Side chains at an antibody interface with AcpXL

The target was the bacterial acyl carrier protein AcpXL: MPQPASAQIEEGVIDVLKNVSRRPIEPMLQSDLVADLGFDSLQVLEVIAELEDRFDISIPLNDVPATRTVAQVVAQVAALVEGRSSA

The starting binder was an antibody Fv: VH: QVQLVQSGAEVKKPGASVKVSCKASGYTFTNKRIHWVRQAPGQGLEWMGWINPRSGNTNYAQKVQGRVTMTADTSTSTAYMDLRSLRSDDTAVYYCARRLGVLALGVWGQGTTVTVSS VL: DIVMTQTPLSLSVTPGQPASISCKSSQSLMYSDDVSLLYWYLQKPGQPPQLLIYEASNRASGVPDRFSGSGSGTDFTLKISRVEAEDVGIYYCMQTLNEPWTFGQGTKVEIK

Predicted starting complex, target first:
């Protein structure tokens, strides 16, 4: 059931990014979390933890790349949500 | 002020069950997993697992798998840990805890002492 | 499971003197960019654990600057530059890199 879940995932990811940022940001799908949105490594970890809680997933921390776009985060969350559903 | 307030001490016999409550306040209950950690007398801390109150999904430590059920009541913002088939080595203080920002377990309940005596 | 080993298991410290506690993990706790998922807690007598240090070296809010953490990978140290009476309790390291989350066995700090 990816249709409304896919839109909810994007909305939830953007929501988490805005909450962690502590400053006003306008995340777009092509925005890089570090280069464009100004996140440091501690904030990236906080984003991951918030996404795990919000979407009820486990994101392997050793597999998280140093930089990511919003679109890549959304795709990773969506894949983990789908894998949880198919298990 | 984020708080986790736990139910009172319990004395149980081997083979019984215990259900410990953890009432959350000061944040949106469904936004954070609730973890359970126990501490046997004179021993260190042992992570038991978590519940996600939004979904009801859980992840249990292997040592307690099959005997524990964690639940959450979103209408009362209360998490529960039910431990069945109690043994004397389940005697411990049971804590609920949640993350604070990037921190692992930054908010802890006051603890619930469960004594299992034959 | 990642095994966390603390040394020493107990310390008796003269007030005002430094204390140092070692924590070693059975595998690297490194998250990317030199961040290690290692945490220090103090459990004062009769209290739940309280967070002192997060991600190896960052003090939690309200923690005095006499507490400092260092190390990365598998070897970590908590230092108290001048031990005070309120610092008595059991200190635990913990990792969150992999579930199950695991703690060291604890280091009891006493005033002599």
């Amino acid at each position: 059931m990816p249709q409304p879940a896919s839109a909810q995932i994007e909305e939830g990811v953007i929501d988490v990014l805005k909450n962690v940022s502590r400053r006003p940001i306008e995340p777009m799908l092509q925005s890089d979390l570090v280069a464009d949105l100004g996140f440091d490594s501690l904030q990236v970890l906080e984003v991951i933890a918030e996404l795990e809680d919000r979407f009820d997933i486990s994101i392997p921390l050793n597999d998280v790349p140093a930089t990511r776009t919003v679109a890549q985060v959304v795709a990773q969350v969506a894949a983990l949500v789908e894998g949880r559903s198919s298990a | 002020q984020v708080q986790l307030v736990q139910s009172g001490a319990e004395v149980k016999k081997p083979g019984a069950s215990v259900k410990v409550s953890c009432k959350a306040s000061g944040y949106t209950f469904t936004n954070k997993r609730i973890h359970w950690v126990r501490q046997a007398p004179g021993q260190g801390l042992e992570w038991m697992g978590w519940i996600n109150p939004r979904s009801g999904n859980t992840n249990y430590a292997q040592k307690v798998q099959g005997r524990v059920t964690m639940t959450a009541d979103t209408s009362t913002s209360t998490a529960y840990m039910d431990l069945r088939s109690l043994r004397s080595d389940d005697t411990a203080v049971y804590y609920c805890a949640r993350r604070l920002g990037v921190l692992a377990l930054g908010v802890w309940g006051q603890g619930t002492t469960v004594t299992v005596s034959s | 499971d990642i095994v966390m080993t603390q040394t020493p298991l107990s310390l008796s410290v003269t007030p005002g003197q430094p204390a140092s506690i070692s924590c070693k993990s059975s595998q690297s706790l490194m998250y990317s960019d030199d961040v290690s998922l290692l945490y220090w807690y103090l459990q004062k007598p009769g209290q739940p654990p309280q967070l002192l240090i997060y991600e190896a070296s960052n003090r939690a809010s309200g923690v005095p600057d006499r507490f400092s953490g260092s190390g990365s990978g598998t070897d970590f140290t908590l230092k108290i530059s001048r031990v005070e009476a309120e610092d008595v309790g059991i200190y635990y390291c913990m990792q969150t890199l992999n579930e199950p989350w695991t703690f060291g066995q604890g280091t009891k700090v006493e005033i002599k």

The site had a hydrophobic patch around L42, L45, L61 and V64, and an acidic stretch of E50, E52, D53 and D56. All structures and outcomes here were computed, and none was confirmed by experiment.

Antibody residues carry H: or L: for the heavy or light chain, and target residues have no prefix. Numbering runs sequentially along each chain. Every mutant added two edits to the running best and was compared with it, and edits were dropped unless noted as kept.

The first mutant combined H:R99Y and L:L37Y. H:R99 had salt-bridged E50 and D53 and hydrogen-bonded to the A49 backbone, while L:L37 grazed L45 and L61. My guess from the prediction was that the pair greatly weakened binding. No reliable pose emerged, so lost charge pairing was only a possible cause.

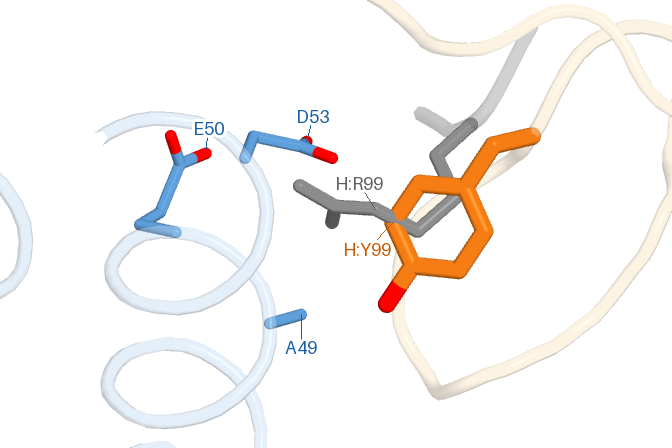
H:R99Y beside A49, E50 and D53, with the old side chain gray, the new one orange and target residues blue. Throughout, dashed lines are the polar contacts of just the one model drawn; a bond that most other predictions lack is treated as absent in the text.

Next came H:V102G and L:L97F. The valine had no consistent contact, and the leucine only brushed L61. These edits were expected to improve binding, and both were kept. H:G102 lay near E46 and A49, L:F97 lightly touched L61 and N62, and L:E55 gained packing on L45. Removing the valine may have let the loop settle, though these light contacts explained little.

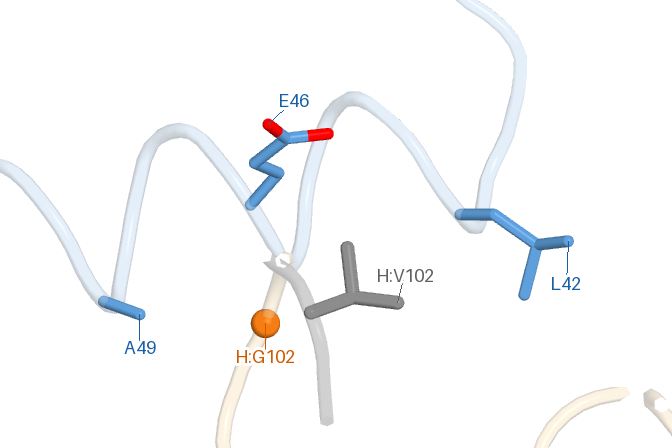
H:V102G with L42, E46 and A49.

H:R33K and H:R54Y replaced two arginines. H:R33 had packed against E52, salt-bridged D53 and hydrogen-bonded to the I57 backbone, while H:R54 bonded to the backbone of the target's R54. Put simply, the mutant was predicted to stick far less tightly. It could not be placed with confidence. Lysine kept the charge but perhaps lacked arginine's reach and hydrogen-bonding capacity.

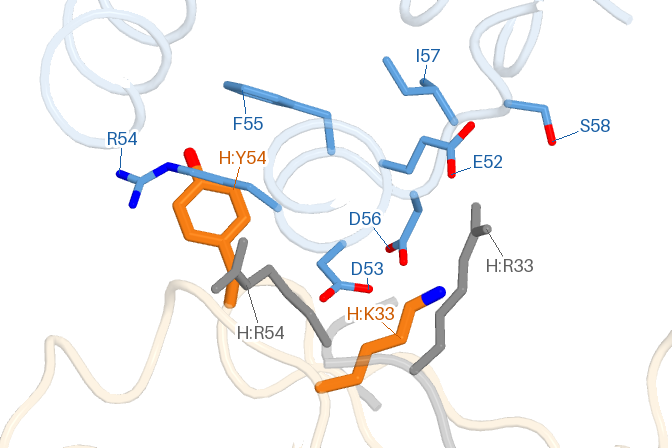
H:R33K and H:R54Y along the target from E52 to S58.

H:W50K and H:G102W changed residues that had skimmed the target, the first at D56 and the second at E46 and A49. The predicted call was sharply reduced binding. H:K50 found no lasting partner, H:W102 packed against E46, and H:R99 traded a salt bridge with E52 for one with E50. Either removing or adding a bulky ring could have disturbed the neighboring loops.

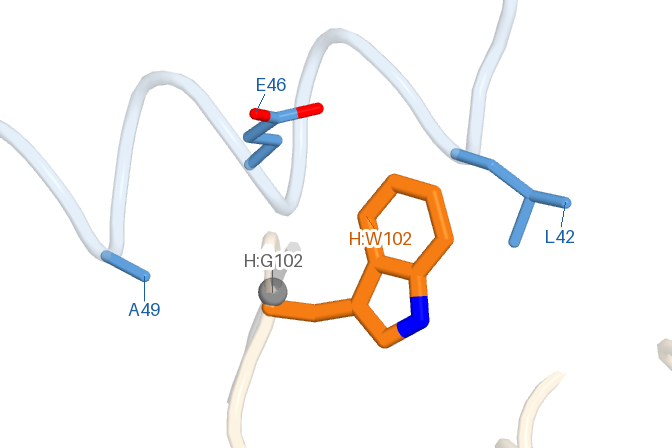
H:G102W with L42, E46 and A49.

Consider H:N31S and L:N58M, where the heavy-chain asparagine had grazed D53 and R54 and the light-chain one rested on L42. Modelled binding improved, and both edits joined the running best. H:S31 brushed only D53, and L:M58 still lay against L42. Methionine plausibly suited that leucine better than a polar amide did, though its effect was not isolated.

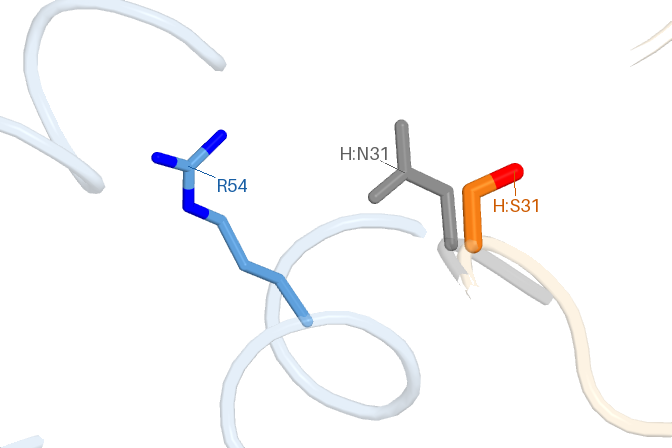
H:N31S near the target's R54.

H:R54K came with H:G102P. The arginine had lightly touched D53 and R54, and the glycine L45, E46 and A49. Going by the prediction, my guess was that binding stayed about the same. Proline packed against L42 and E46, and H:R99 gained a salt bridge to E50, but both it and H:R33 lost theirs to E52. Gains and losses may have cancelled.

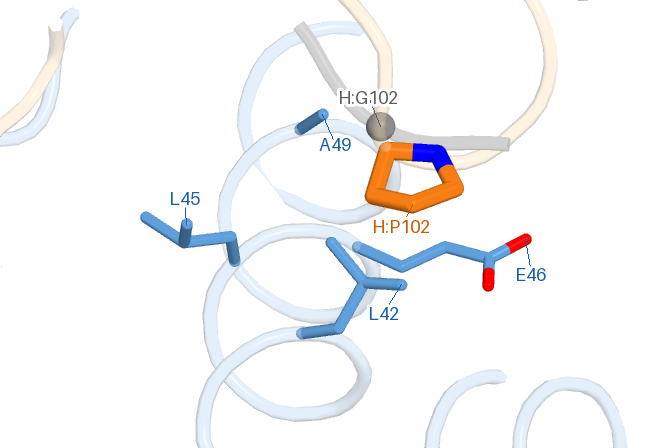
H:G102P with L42, L45, E46 and A49.

H:S31N and H:R33I replaced a serine that skimmed D53 and an arginine that salt-bridged E52 and D53. The pair was expected to weaken binding severely. There was no dependable pose to inspect, but isoleucine offered nothing to those acids, making it the likelier culprit.

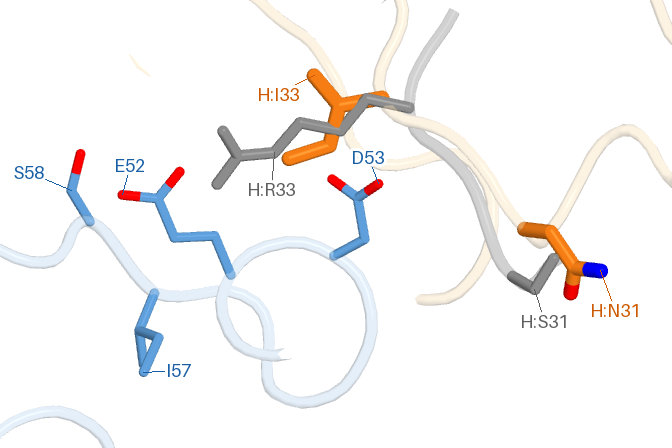
H:R33I and H:S31N with E52, D53, I57 and S58.

Then came H:L103Y and L:Y31F. The leucine had sat against L45 and A49, and the tyrosine against L45, I48, L61 and V64. In short, this mutant was predicted to stick more tightly, and it became the running best. H:Y103 retained the packing and added a hydrogen bond to E52, L:F31 also reached V44, and L:S32 bonded to S41. The pair seemed to put a hydroxyl where an acid could accept it and remove one from greasy surroundings.

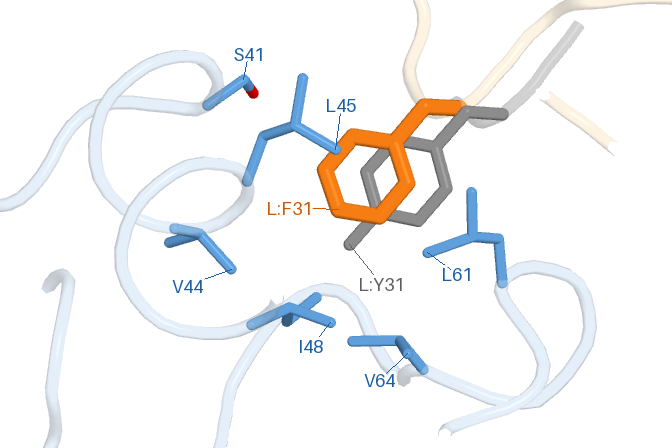
L:Y31F among S41, V44, L45, I48, L61 and V64.

H:R33H and H:R99K changed both arginines that salt-bridged D53. The first had also held the I57 backbone, and the second had paired with E50. The computed call was reduced binding. H:K99 preserved the D53 bridge but missed E50, while H:H33 lost both its bridge and the I57 bond. Arginine's broad, charged tip probably served several partners in a way these replacements could not.

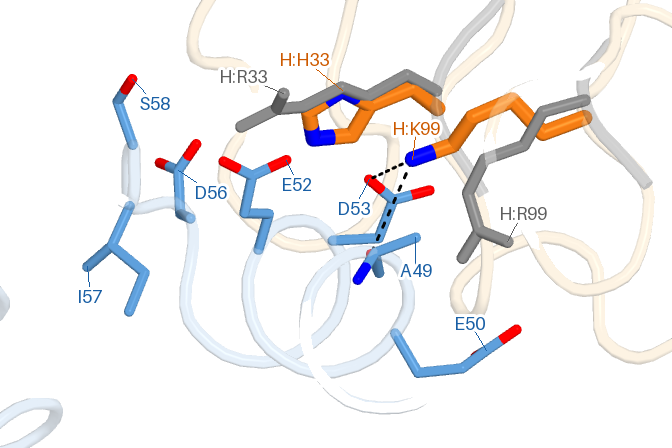
H:R33H and H:R99K with A49, E50, E52, D53 and I57.

Take H:R33T and H:N52T. The arginine had engaged E52, D53 and I57, and the asparagine had hydrogen-bonded to D56 and the D53 backbone. Predicted binding became much worse. The threonines bonded to D53 and D56 respectively, but the H:R33 salt bridge was gone and H:N57 let go of D56. Short, neutral side chains apparently sustained only part of the network.

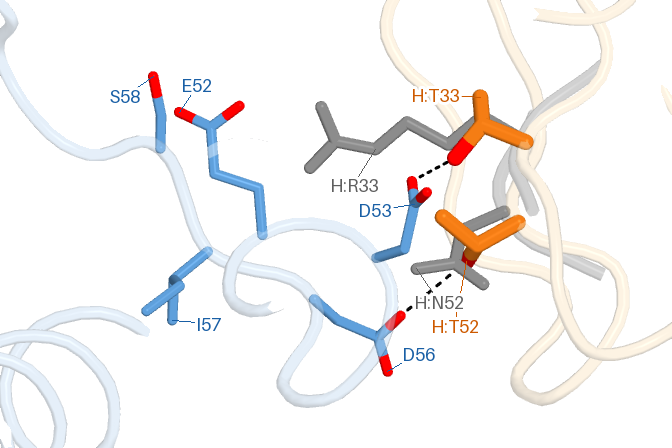
H:R33T and H:N52T with E52, D53, D56 and I57.

H:R33D and L:L37S replaced the arginine paired with D53 and a leucine now nestled against L45 and L61. My reading of the prediction was that they weakened binding greatly. H:D33 put a negative charge beside D53, and L:S37 barely reached L61. Repulsion and lost hydrophobic packing likely both contributed.

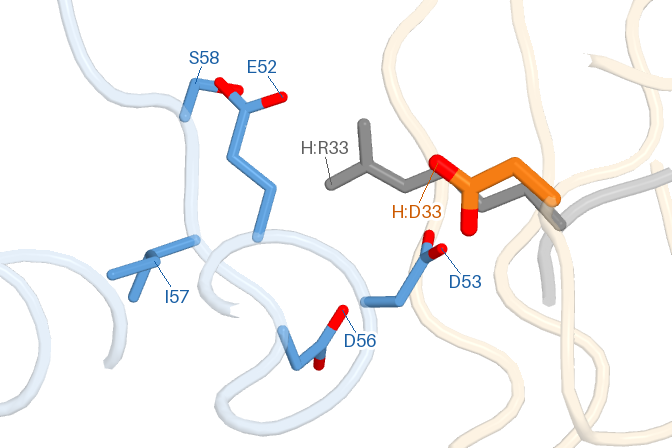
H:R33D with E52, D53, D56 and I57.

In the mutant with H:Y103L and L:L37I, the tyrosine had covered L45 and A49 and bonded to E52, while the leucine lay on L45 and L61. These edits were expected to weaken binding. Both replacements still packed against the patch, but the tyrosine's hydrogen bond vanished. H:R33 and H:R99 formed salt bridges to E52, seemingly without making up the loss.

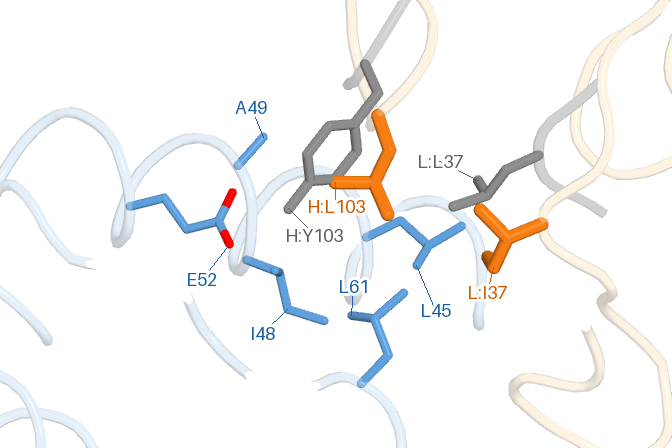
H:Y103L and L:L37I with L45, I48, A49, E52 and L61.

H:R33Y and H:R54W put aromatic rings in place of the arginine bridging D53 and the one grazing D53 and R54. Simply put, the modelled binder stuck far less tightly. H:Y33 bonded to the E52 backbone, and H:W54 bonded to the D53 backbone and lay against F55 and D56. Those contacts apparently could not offset losing the salt bridges from H:R33 to D53 and H:R99 to E50.

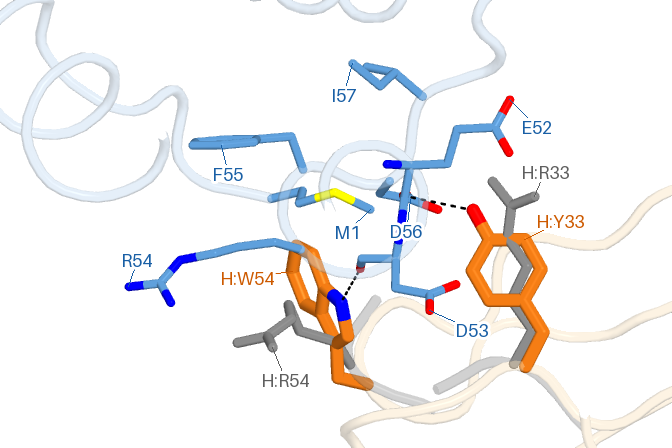
H:R33Y and H:R54W along the target from E52 to I57.

H:R33N was paired with L:F31Y. The arginine had contacted E52, D53 and I57, and the phenylalanine V44, L45, I48, L61 and V64. The predicted verdict was a large drop in binding. H:N33 hydrogen-bonded to D53 without pairing charges, L:Y31 lost V44 and V64, and L:S32 released S41. Both halves of the interface probably suffered.

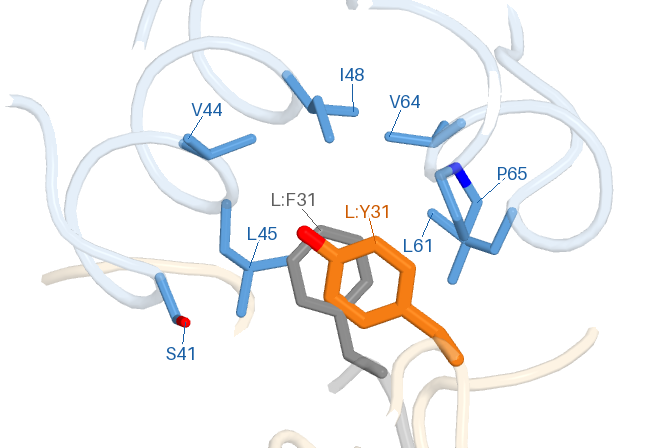
L:F31Y among S41, V44, L45, I48, L61 and V64.

Consider next H:K32Y and L:S32H, which replaced a lysine bridging E50 and a serine bonded to S41. Computed binding hardly moved. H:Y32 only brushed E50 and D53, while L:H32 packed along V64, P65 and A66 and bonded to the backbone there. The new contacts may have compensated, or the old ones may have mattered little.

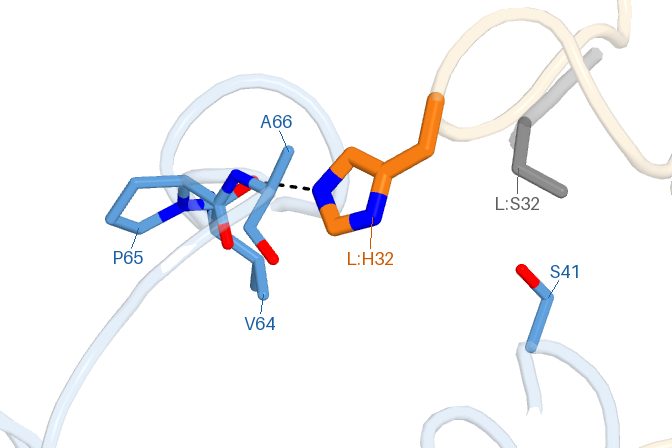
L:S32H with S41, V64, P65 and A66.

H:R99I and H:G101A altered the same loop. The arginine had held A49, E50 and D53, and the glycine had skimmed E46, A49 and E50. My guess, following the prediction, was weaker binding. H:I99 made no stable contact, H:A101 just grazed E46, and H:R33 lost packing on E52 and D53. Taking a positive charge away from the acids seemed the likeliest reason.

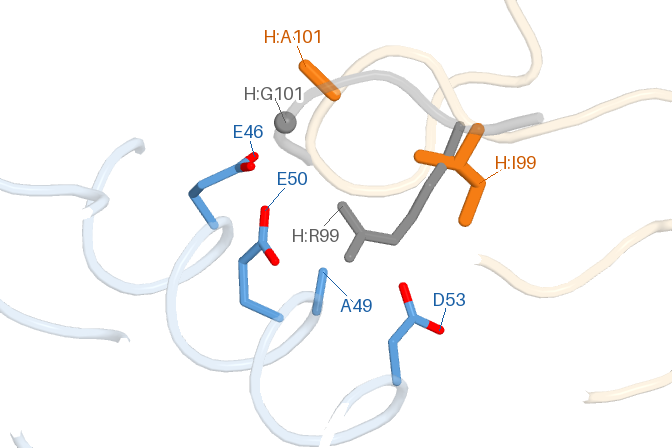
H:R99I and H:G101A with E46, A49, E50 and D53.

H:N52P and H:R99Q replaced the asparagine bonded to D53 and D56 and the arginine bridging E50 and D53. They were expected to weaken binding greatly. H:P52 scarcely met D56, and H:Q99 had no regular partner. Proline cannot donate a hydrogen bond and glutamine has no charge, which plausibly accounted for the loss.

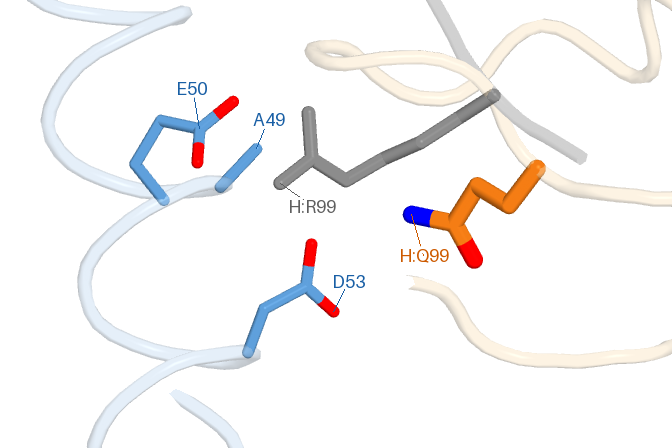
H:R99Q with A49, E50 and D53.

H:K32Y also appeared with H:S55T. The lysine had paired with E50, and the serine had packed against and hydrogen-bonded to D56. Put simply, this mutant was predicted to stick about as before. H:T55 preserved both D56 contacts, while H:Y32 again gave up the salt bridge, suggesting that this bridge was dispensable.

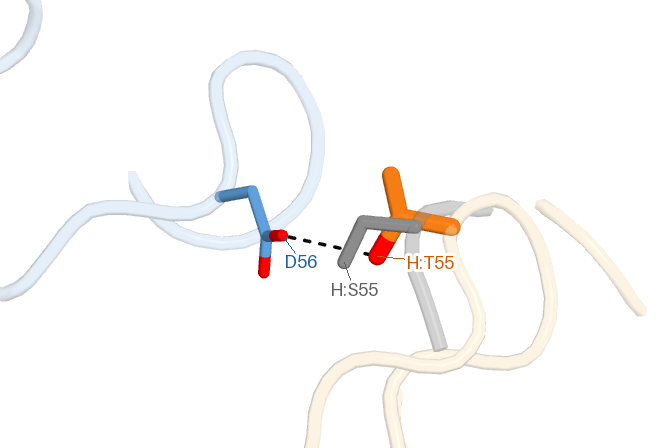
H:S55T beside D56.

The best design overall carried H:N31S, H:V102G, H:L103Y, L:Y31F, L:N58M and L:L97F, and was predicted to bind far better than the start.

Its sequence was: VH: QVQLVQSGAEVKKPGASVKVSCKASGYTFTSKRIHWVRQAPGQGLEWMGWINPRSGNTNYAQKVQGRVTMTADTSTSTAYMDLRSLRSDDTAVYYCARRLGGYALGVWGQGTTVTVSS VL: DIVMTQTPLSLSVTPGQPASISCKSSQSLMFSDDVSLLYWYLQKPGQPPQLLIYEASMRASGVPDRFSGSGSGTDFTLKISRVEAEDVGIYYCMQTFNEPWTFGQGTKVEIK

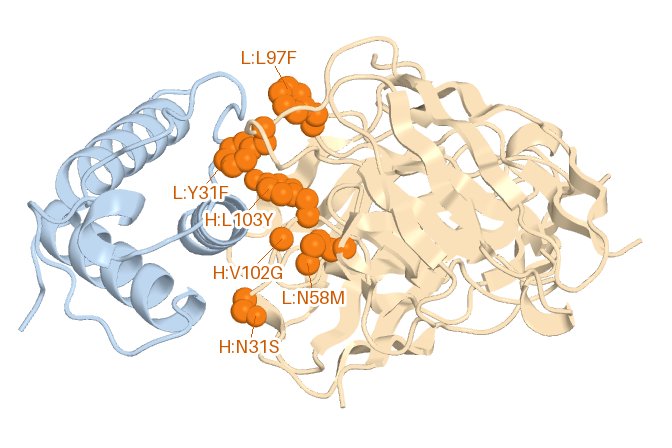
The whole final complex, with the target pale blue, the binder pale orange and side chains that differ from the start as orange spheres.

Against the acidic stretch, the predictions favored arginines at H:33 and H:99, supported by small hydrogen-bonding side chains at H:52, H:55 and H:57 around D56. Every mutant that replaced either arginine fared worse, although each carried a second edit. Placement seemed to matter more than total charge, since H:32 tolerated tyrosine in two pairings.

Against the hydrophobic patch, they favored phenylalanine at L:31 and L:97, leucine at L:37 and methionine at L:58. Tyrosine at H:103 spanned the boundary from L45 to E52, with glycine or proline acceptable beside it at H:102. With the same caution about paired edits, the predictions argued against an acid facing D53, a neutral residue at H:99, a hydroxyl on the L:31 ring, a small polar residue at L:37, and lysine at H:50 combined with tryptophan at H:102.